Student: The target is a glutaredoxin-like domain from Cellulomonadaceae, with this sequence: MTENAARVVLYGRDGCHLCEVARDVVADVCARTDTRWVETDVDTDPALADEHGEFVPVVTVDGVRRAVYTVDPVRLEKALRRGQPGGTDDRRGVTQ

The starting nanobody, numbered sequentially along its chain, is: EVQLVESGGGLVQAGGSLRLSCVASGITRPTPQMAWYRQPPGNERDWVATIAPGFTFYADSVKGRFTVSRDNAKNTLYLQMNSLEPEDTATYYCWDNKHRIWGQGTLVTVSS

Predicted complex (target, then binder):
Amino acid sequence: MTENAARVVLYGRDGCHLCEVARDVVADVCARTDTRWVETDVDTDPALADEHGEFVPVVTVDGVRRAVYTVDPVRLEKALRRGQPGGTDDRRGVTQ
Amino acid sequence: EVQLVESGGGLVQAGGSLRLSCVASGITRPTPQMAWYRQPPGNERDWVATIAPGFTFYADSVKGRFTVSRDNAKNTLYLQMNSLEPEDTATYYCWDNKHRIWGQGTLVTVSS
Repeated sequence: MTENAARVVLYGRDGCHLCEVARDVVADVCARTDTRWVETDVDTDPALADEHGEFVPVVTVDGVRRAVYTVDPVRLEKALRRGQPGGTDDRRGVTQ
Repeated sequence: EVQLVESGGGLVQAGGSLRLSCVASGITRPTPQMAWYRQPPGNERDWVATIAPGFTFYADSVKGRFTVSRDNAKNTLYLQMNSLEPEDTATYYCWDNKHRIWGQGTLVTVSS
């Protein structure tokens, strides 16, 4: 794993209270799971503002959107401890 | 130019009610996420409530007493404040999350 490969991204915006609440949750869960994370201000990039701006805070794990507006710490921790979809998703109904 | 103008503040007795309005102008579509904040005299600005598509959120101190709502046809955000307490005394500000702007505020004074 490289120092540049944060698994968790919190997309937020200045003046956004929900983003502040989400930051606290993400920081706590990531610390408890030894997971690297970064926070990104969506207004630094027009593409991020278009994709996430009306939904902030947005949390992604490994590029997959896992939370919008609020972050459930139990669900986030569960997603992080699996690491990859292969833990549960590869076996569900796909073999038909 | 986008502007927010709050109104509806005033002096009210404890236990009373007020409805604040925040009219947005200079926009063609309502901003999905908007919020109310308040600044008590001599204190920092505190979050009160947020409205987003399908969701409303409230500070613990106002849950059950305050209701945030909106009328998209009028580009207006509302804050219904019931069971007001002296601790609710503050200048109330509207926040537009997309445009990152504040209104000028409306003063609410709750007397004992």

Tutor: Every structure and effect here comes from computational prediction, with nothing measured.

Student: What happens with P32V in CDR1 together with N97Y in CDR3?

Tutor: This mutant ranks worse than the starting design, which remains our reference, the best so far. V32 keeps proline's contact with the target's E54 and adds a backbone hydrogen bond. N97 only grazes the target, whereas Y97 lies against its C16 and makes a backbone hydrogen bond to its R13. These gains don't explain the decline, and neither substitution can be singled out.

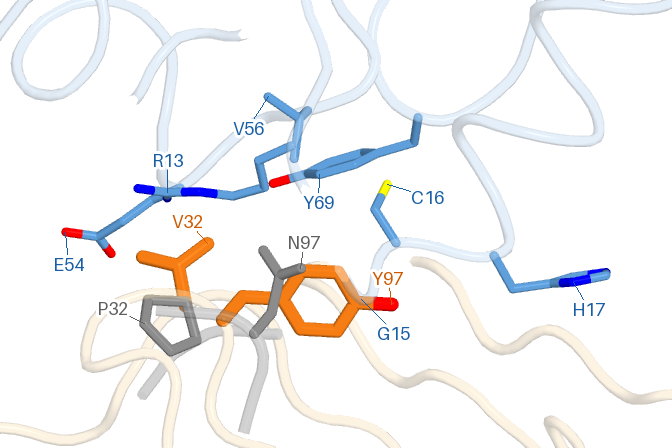
N97Y and P32V near target R13, C16 and E54, with old side chains gray, new ones orange and target residues blue. Dashes in these pictures mark polar contacts in a single prediction; some don't hold up in repeat predictions, and the text doesn't count them.

Student: And Q33I, in CDR1?

Tutor: The predicted effect is strongly negative. Glutamine hydrogen-bonds to the backbone of the target's V56, which isoleucine's side chain cannot do. The mutant has no reliable docked position, suggesting that this bond helps anchor the nanobody.

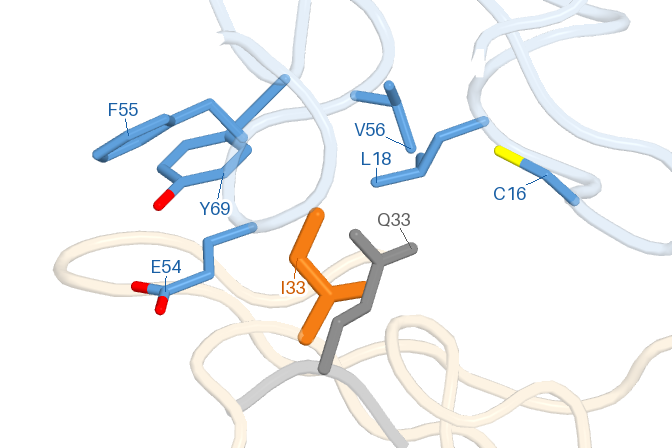
Q33I with target E54, V56 and Y69.

Student: What about F57Y in CDR2?

Tutor: It ranks worse. F57 rests on the target's L18 and T70, while tyrosine shifts to H17, L18 and V21, and the binder's P32 loses touch with target E54. The added hydroxyl may be awkward on this largely nonpolar patch.

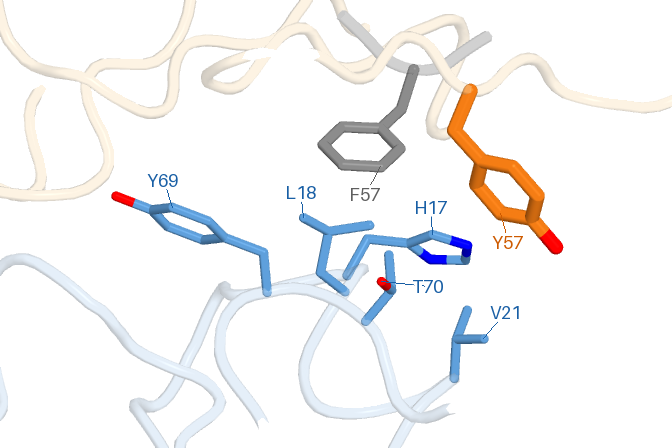
F57Y among target H17, L18, V21 and T70.

Student: Suppose we combine F55E in CDR2 with N97L.

Tutor: Predicted affinity is higher, so both substitutions enter the reference. E55 touches the target's Y69, as phenylalanine did. Leucine turns asparagine's glancing approach into nonpolar packing against the target's R13 and C16. That is a plausible source of the gain, though this pair alone can't establish it.

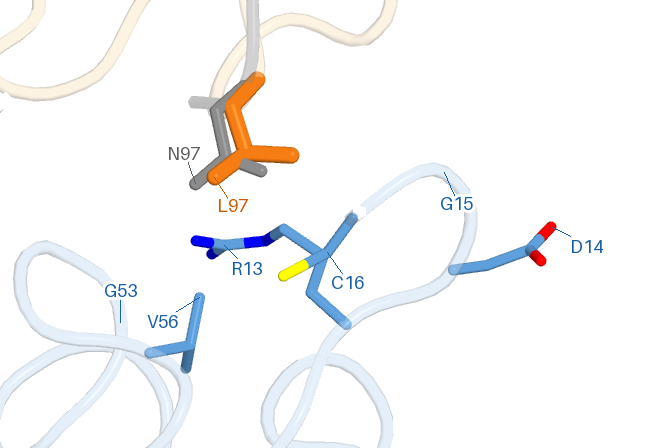
N97L beside target R13, G15 and C16.

Student: How does R100V in CDR3 fare?

Tutor: The modelled interaction gets much weaker. Arginine forms a salt bridge with the target's D43, although it also sits near the like-charged R13. Short, neutral valine only brushes target D14. Losing the bridge probably outweighs any relief from repulsion.

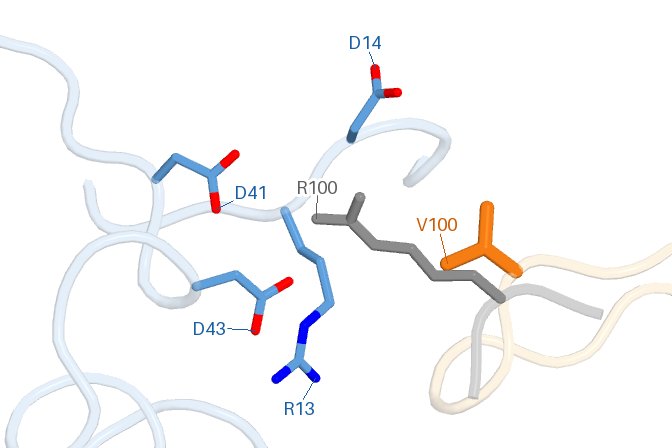
R100V near target R13, D14 and D43.

Student: What do Q33M and the CDR2 substitution P53Y do together?

Tutor: They rank far worse, with no dependable binding arrangement. Methionine lacks the amide that bonds to the backbone of target V56, and bulky tyrosine replaces a proline that only skims target Y69. The result echoes Q33I, but P53Y could contribute too.

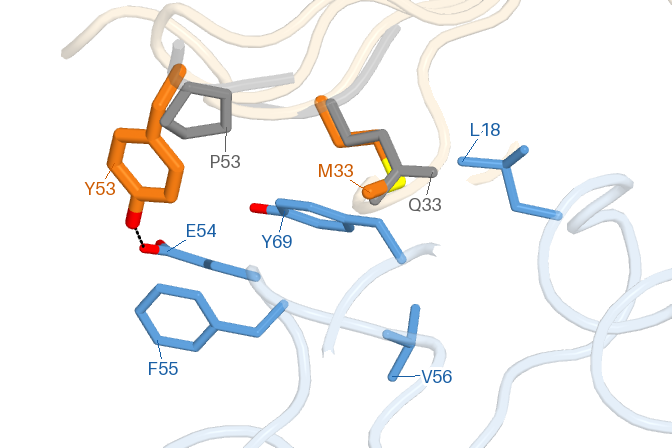
Q33M and P53Y with target E54, V56 and Y69.

Student: And F57L with L97D?

Tutor: Predicted affinity is much lower. In the reference, F57 spans the target's L18, Y69 and T70, but leucine reaches only L18. D97 gains a salt bridge with target R13 while giving up the packing against R13 and C16. Lost nonpolar contact at either position could be responsible.

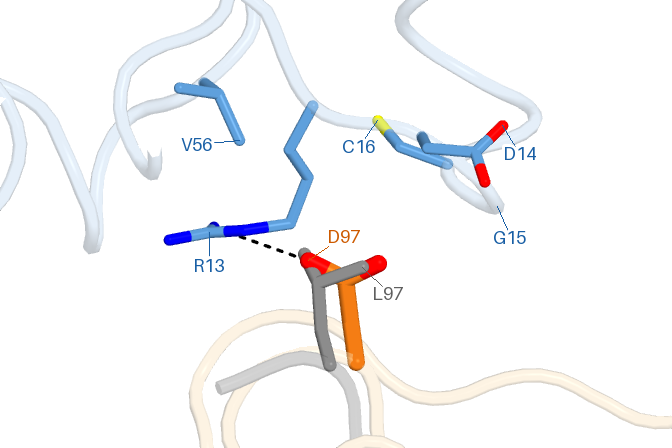
L97D next to target R13 and C16.

Student: What does F57Y do now that the reference carries E55 and L97?

Tutor: Again the predicted effect is negative. This time tyrosine keeps phenylalanine's partners, the target's L18, Y69 and T70, so the contacts don't account for it. One possibility is the cost of partly burying a hydroxyl that has no hydrogen-bond partner.

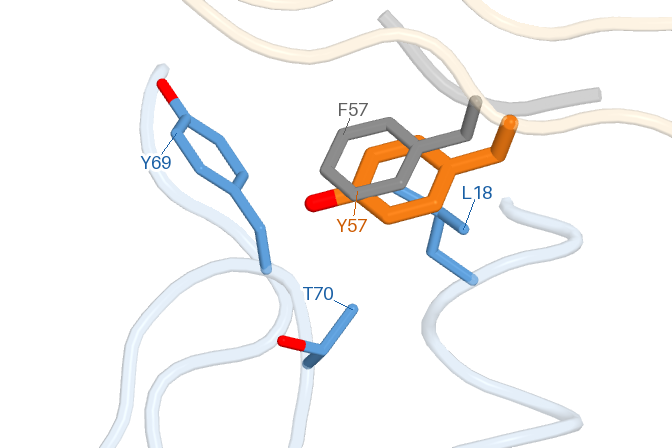
F57Y against target L18, Y69 and T70.

Student: What about R100Y?

Tutor: It ranks worse. Tyrosine lies against the target's R13, D14 and D43 and hydrogen-bonds to D43. That neutral bond appears to be an incomplete replacement for arginine's salt bridge.

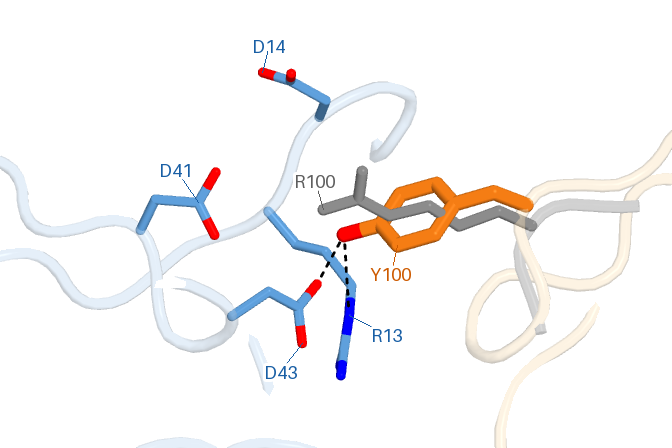
R100Y with target R13, D14 and D43.

Student: And R29N in CDR1, paired with R100F?

Tutor: The modelled interaction gets weaker. Neither residue at position 29 makes lasting contact with the target. F100 settles on target D14 with no bridge to D43, and the binder's L97 loses contact with target R13. The missing charge at 100 is the likelier cause, though it isn't isolated here.

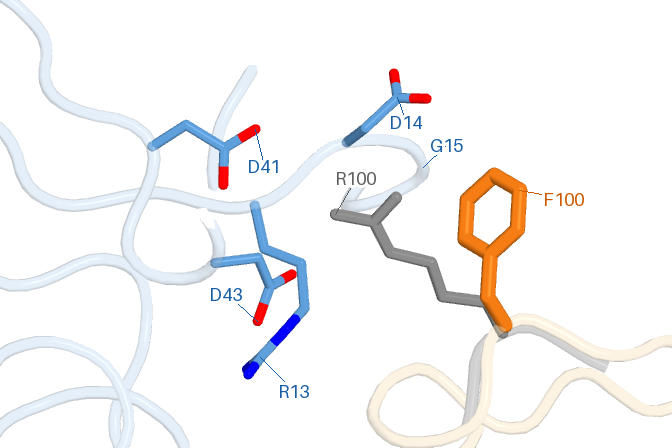
R100F near target D14 and D43.

Student: How about F57R?

Tutor: Predicted affinity is lower. Arginine keeps contact with the target's L18 and picks up V21, but leaves Y69 and T70. A flexible, charged chain probably fits this patch less well than a flat, nonpolar ring.

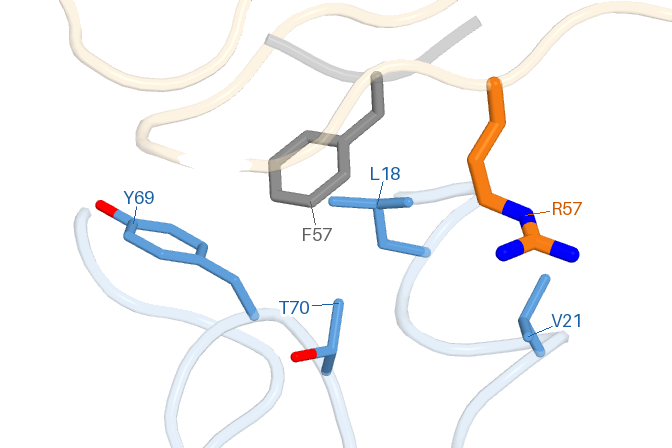
F57R among target L18, V21, Y69 and T70.

Student: What is the effect of A52V in CDR2?

Tutor: The predicted effect is positive, and V52 joins the reference. Both alanine and valine touch the target's Y69, but valine offers the ring more nonpolar surface. The binder's E55 and F57 lose their contacts with Y69, so a snugger fit at 52 may be worth more than those.

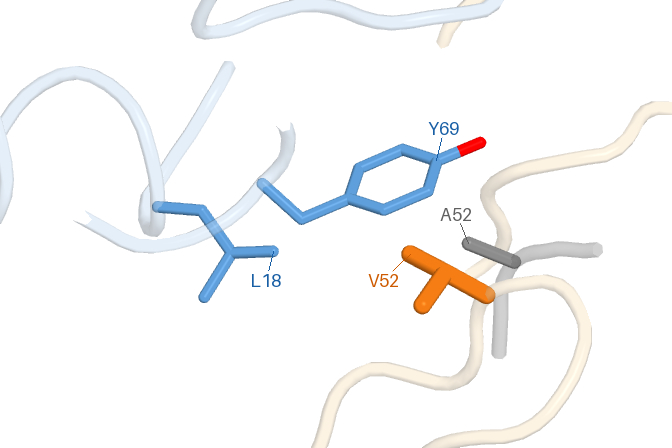
A52V beside target Y69 and L18.

Student: What happens with R29E and R100W together?

Tutor: The mutant ranks far worse. In the current reference, R29 has a salt bridge with the target's E54, which glutamate cannot keep. Tryptophan abandons the bridge to target D43 and rests on D14 and G15. The binder's K98 now pairs with E54, apparently without making up for these losses, whose separate costs are unknown.

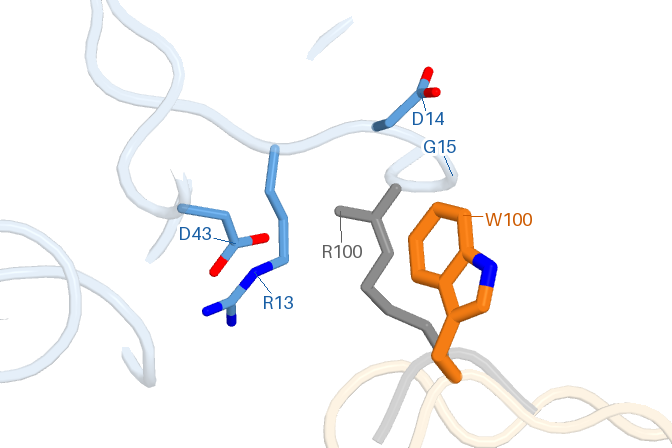
R100W with target D14, G15 and D43.

Student: And R29K with P53R?

Tutor: Here the modelled interaction gets weaker. K29 doesn't hold arginine's bridge to the target's E54. R53 takes up that bridge instead, giving up proline's packing on target Y69. The exchange seems unfavorable, but either substitution could be the cause.

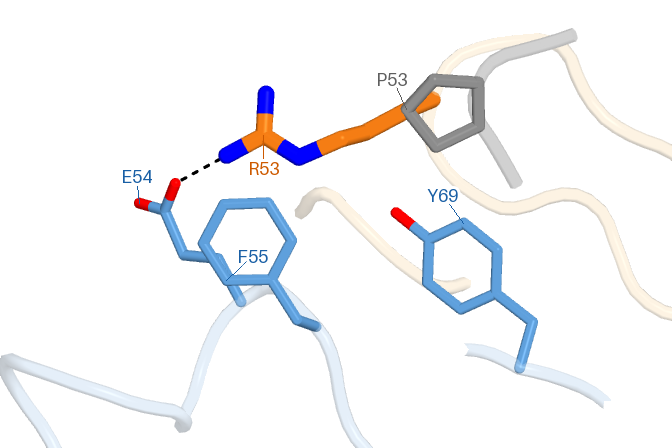
P53R near target E54 and Y69.

Student: What about R100K?

Tutor: It ranks better and becomes the reference. Lysine preserves the salt bridge with the target's D43, and arginine's close approach to the positively charged target R13 disappears. The likely benefit is the same attraction with less repulsion.

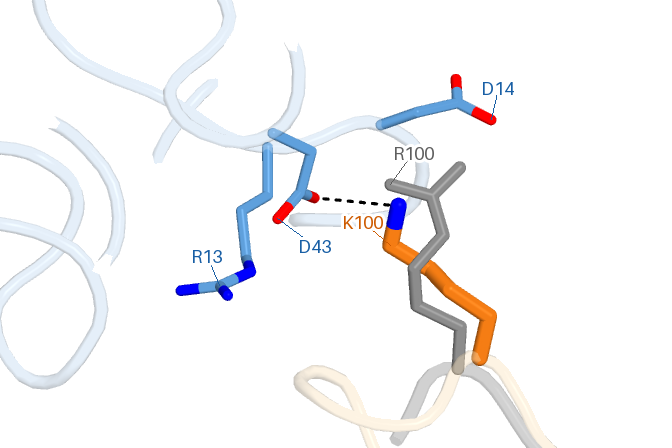
R100K with target R13, D14 and D43.

Student: What if L97N restores the original residue there?

Tutor: Predicted affinity is much lower. Leucine nestles against the target's R13, G15 and C16, and asparagine trades that for a backbone hydrogen bond to R13. This isolates position 97 and suggests that leucine drove much of the earlier gain from F55E with N97L.

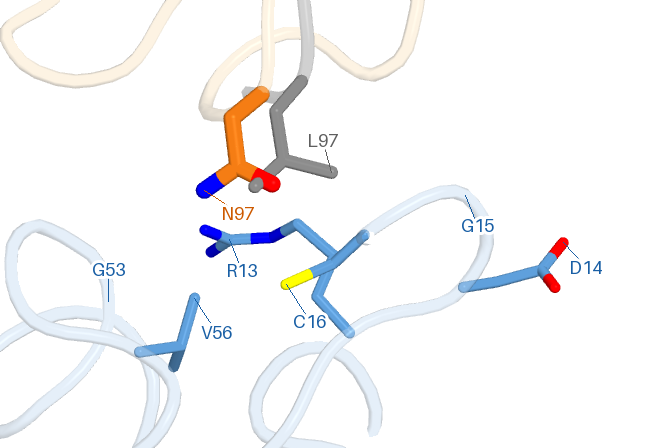
L97N beside target R13, G15 and C16.

Student: And E55S?

Tutor: The predicted effect is essentially neutral, so the reference keeps E55. Glutamate by now only grazes the target's Y69, and serine has no consistent contact. There seems to be little at stake in this exchange.

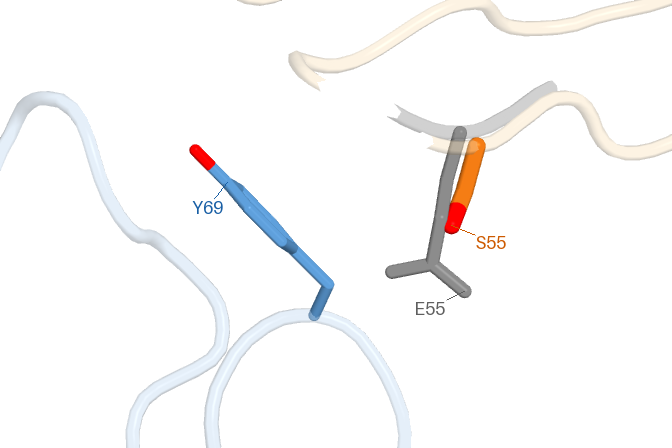
E55S near target Y69.

Student: How does L97F compare?

Tutor: The modelled interaction gets far weaker. Phenylalanine still touches the target's C16 and makes a backbone hydrogen bond to R13, but loses leucine's packing on R13 and G15. Being nonpolar is evidently insufficient, and a rigid ring probably fits this loop less well than a branched chain.

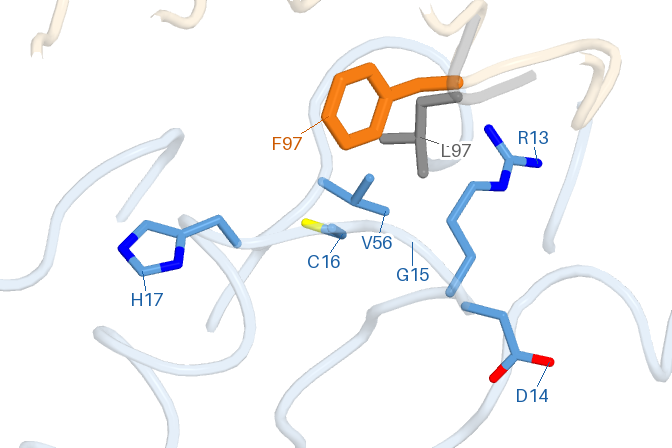
L97F against target R13, G15 and C16.

Student: What about Q33Y with W95T in CDR3?

Tutor: The predicted effect is strongly negative, and no trustworthy docking emerges. The pair removes glutamine's bond to the backbone of target V56, along with the tryptophan that covers target G15 and hydrogen-bonds to its backbone. Both losses could matter, but W95 is never changed alone.

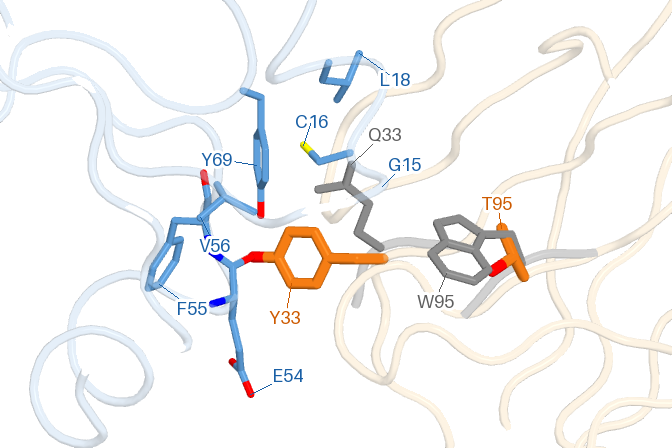
Q33Y and W95T laid onto the earlier design's pose, with target G15, C16 and V56.

Student: Which design comes out best overall?

Tutor: The one carrying A52V, F55E, N97L and R100K. It ranks far better than the start, and its interface is predicted with confidence. Its sequence is: EVQLVESGGGLVQAGGSLRLSCVASGITRPTPQMAWYRQPPGNERDWVATIVPGETFYADSVKGRFTVSRDNAKNTLYLQMNSLEPEDTATYYCWDLKHKIWGQGTLVTVSS

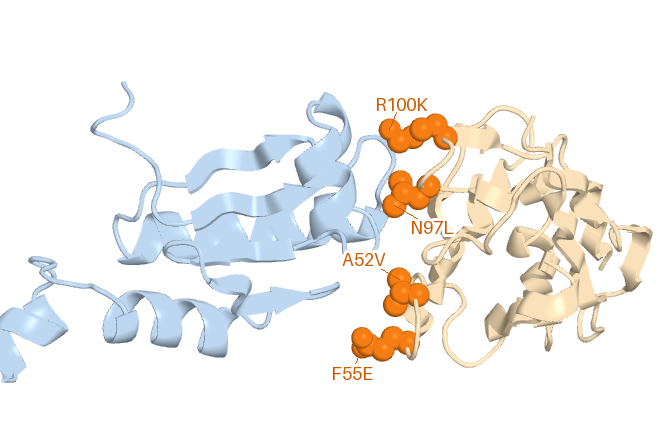
The whole final complex, with the target pale blue, the binder pale orange and side chains that differ from the start as orange spheres.

Student: So what does this target want from a binder?

Tutor: The predictions favor a few polar anchors among closely fitted nonpolar side chains. They favor glutamine at binder position 33, bonded to the backbone of target V56, since every mutant lacking it loses a reliable pose. Position 100 does best with a positive charge for target D43, preferably lysine, which avoids crowding target R13. Leucine at 97 suits the target's loop at R13, G15 and C16, valine at 52 suits its Y69, and phenylalanine at 57 suits its L18 and T70.

The binder's W95 on target G15, P32 on E54, W47 on H17 and T50 on L18 complete the interface, though none is tested alone. Binder position 55 accepts glutamate or serine about equally.

The predictions argue against replacing Q33, neutralizing position 100, putting a hydroxyl or a charge at 57, and using polar or aromatic residues at 97. An added hydrogen bond or salt bridge seems a poor trade here when it costs well-fitted packing.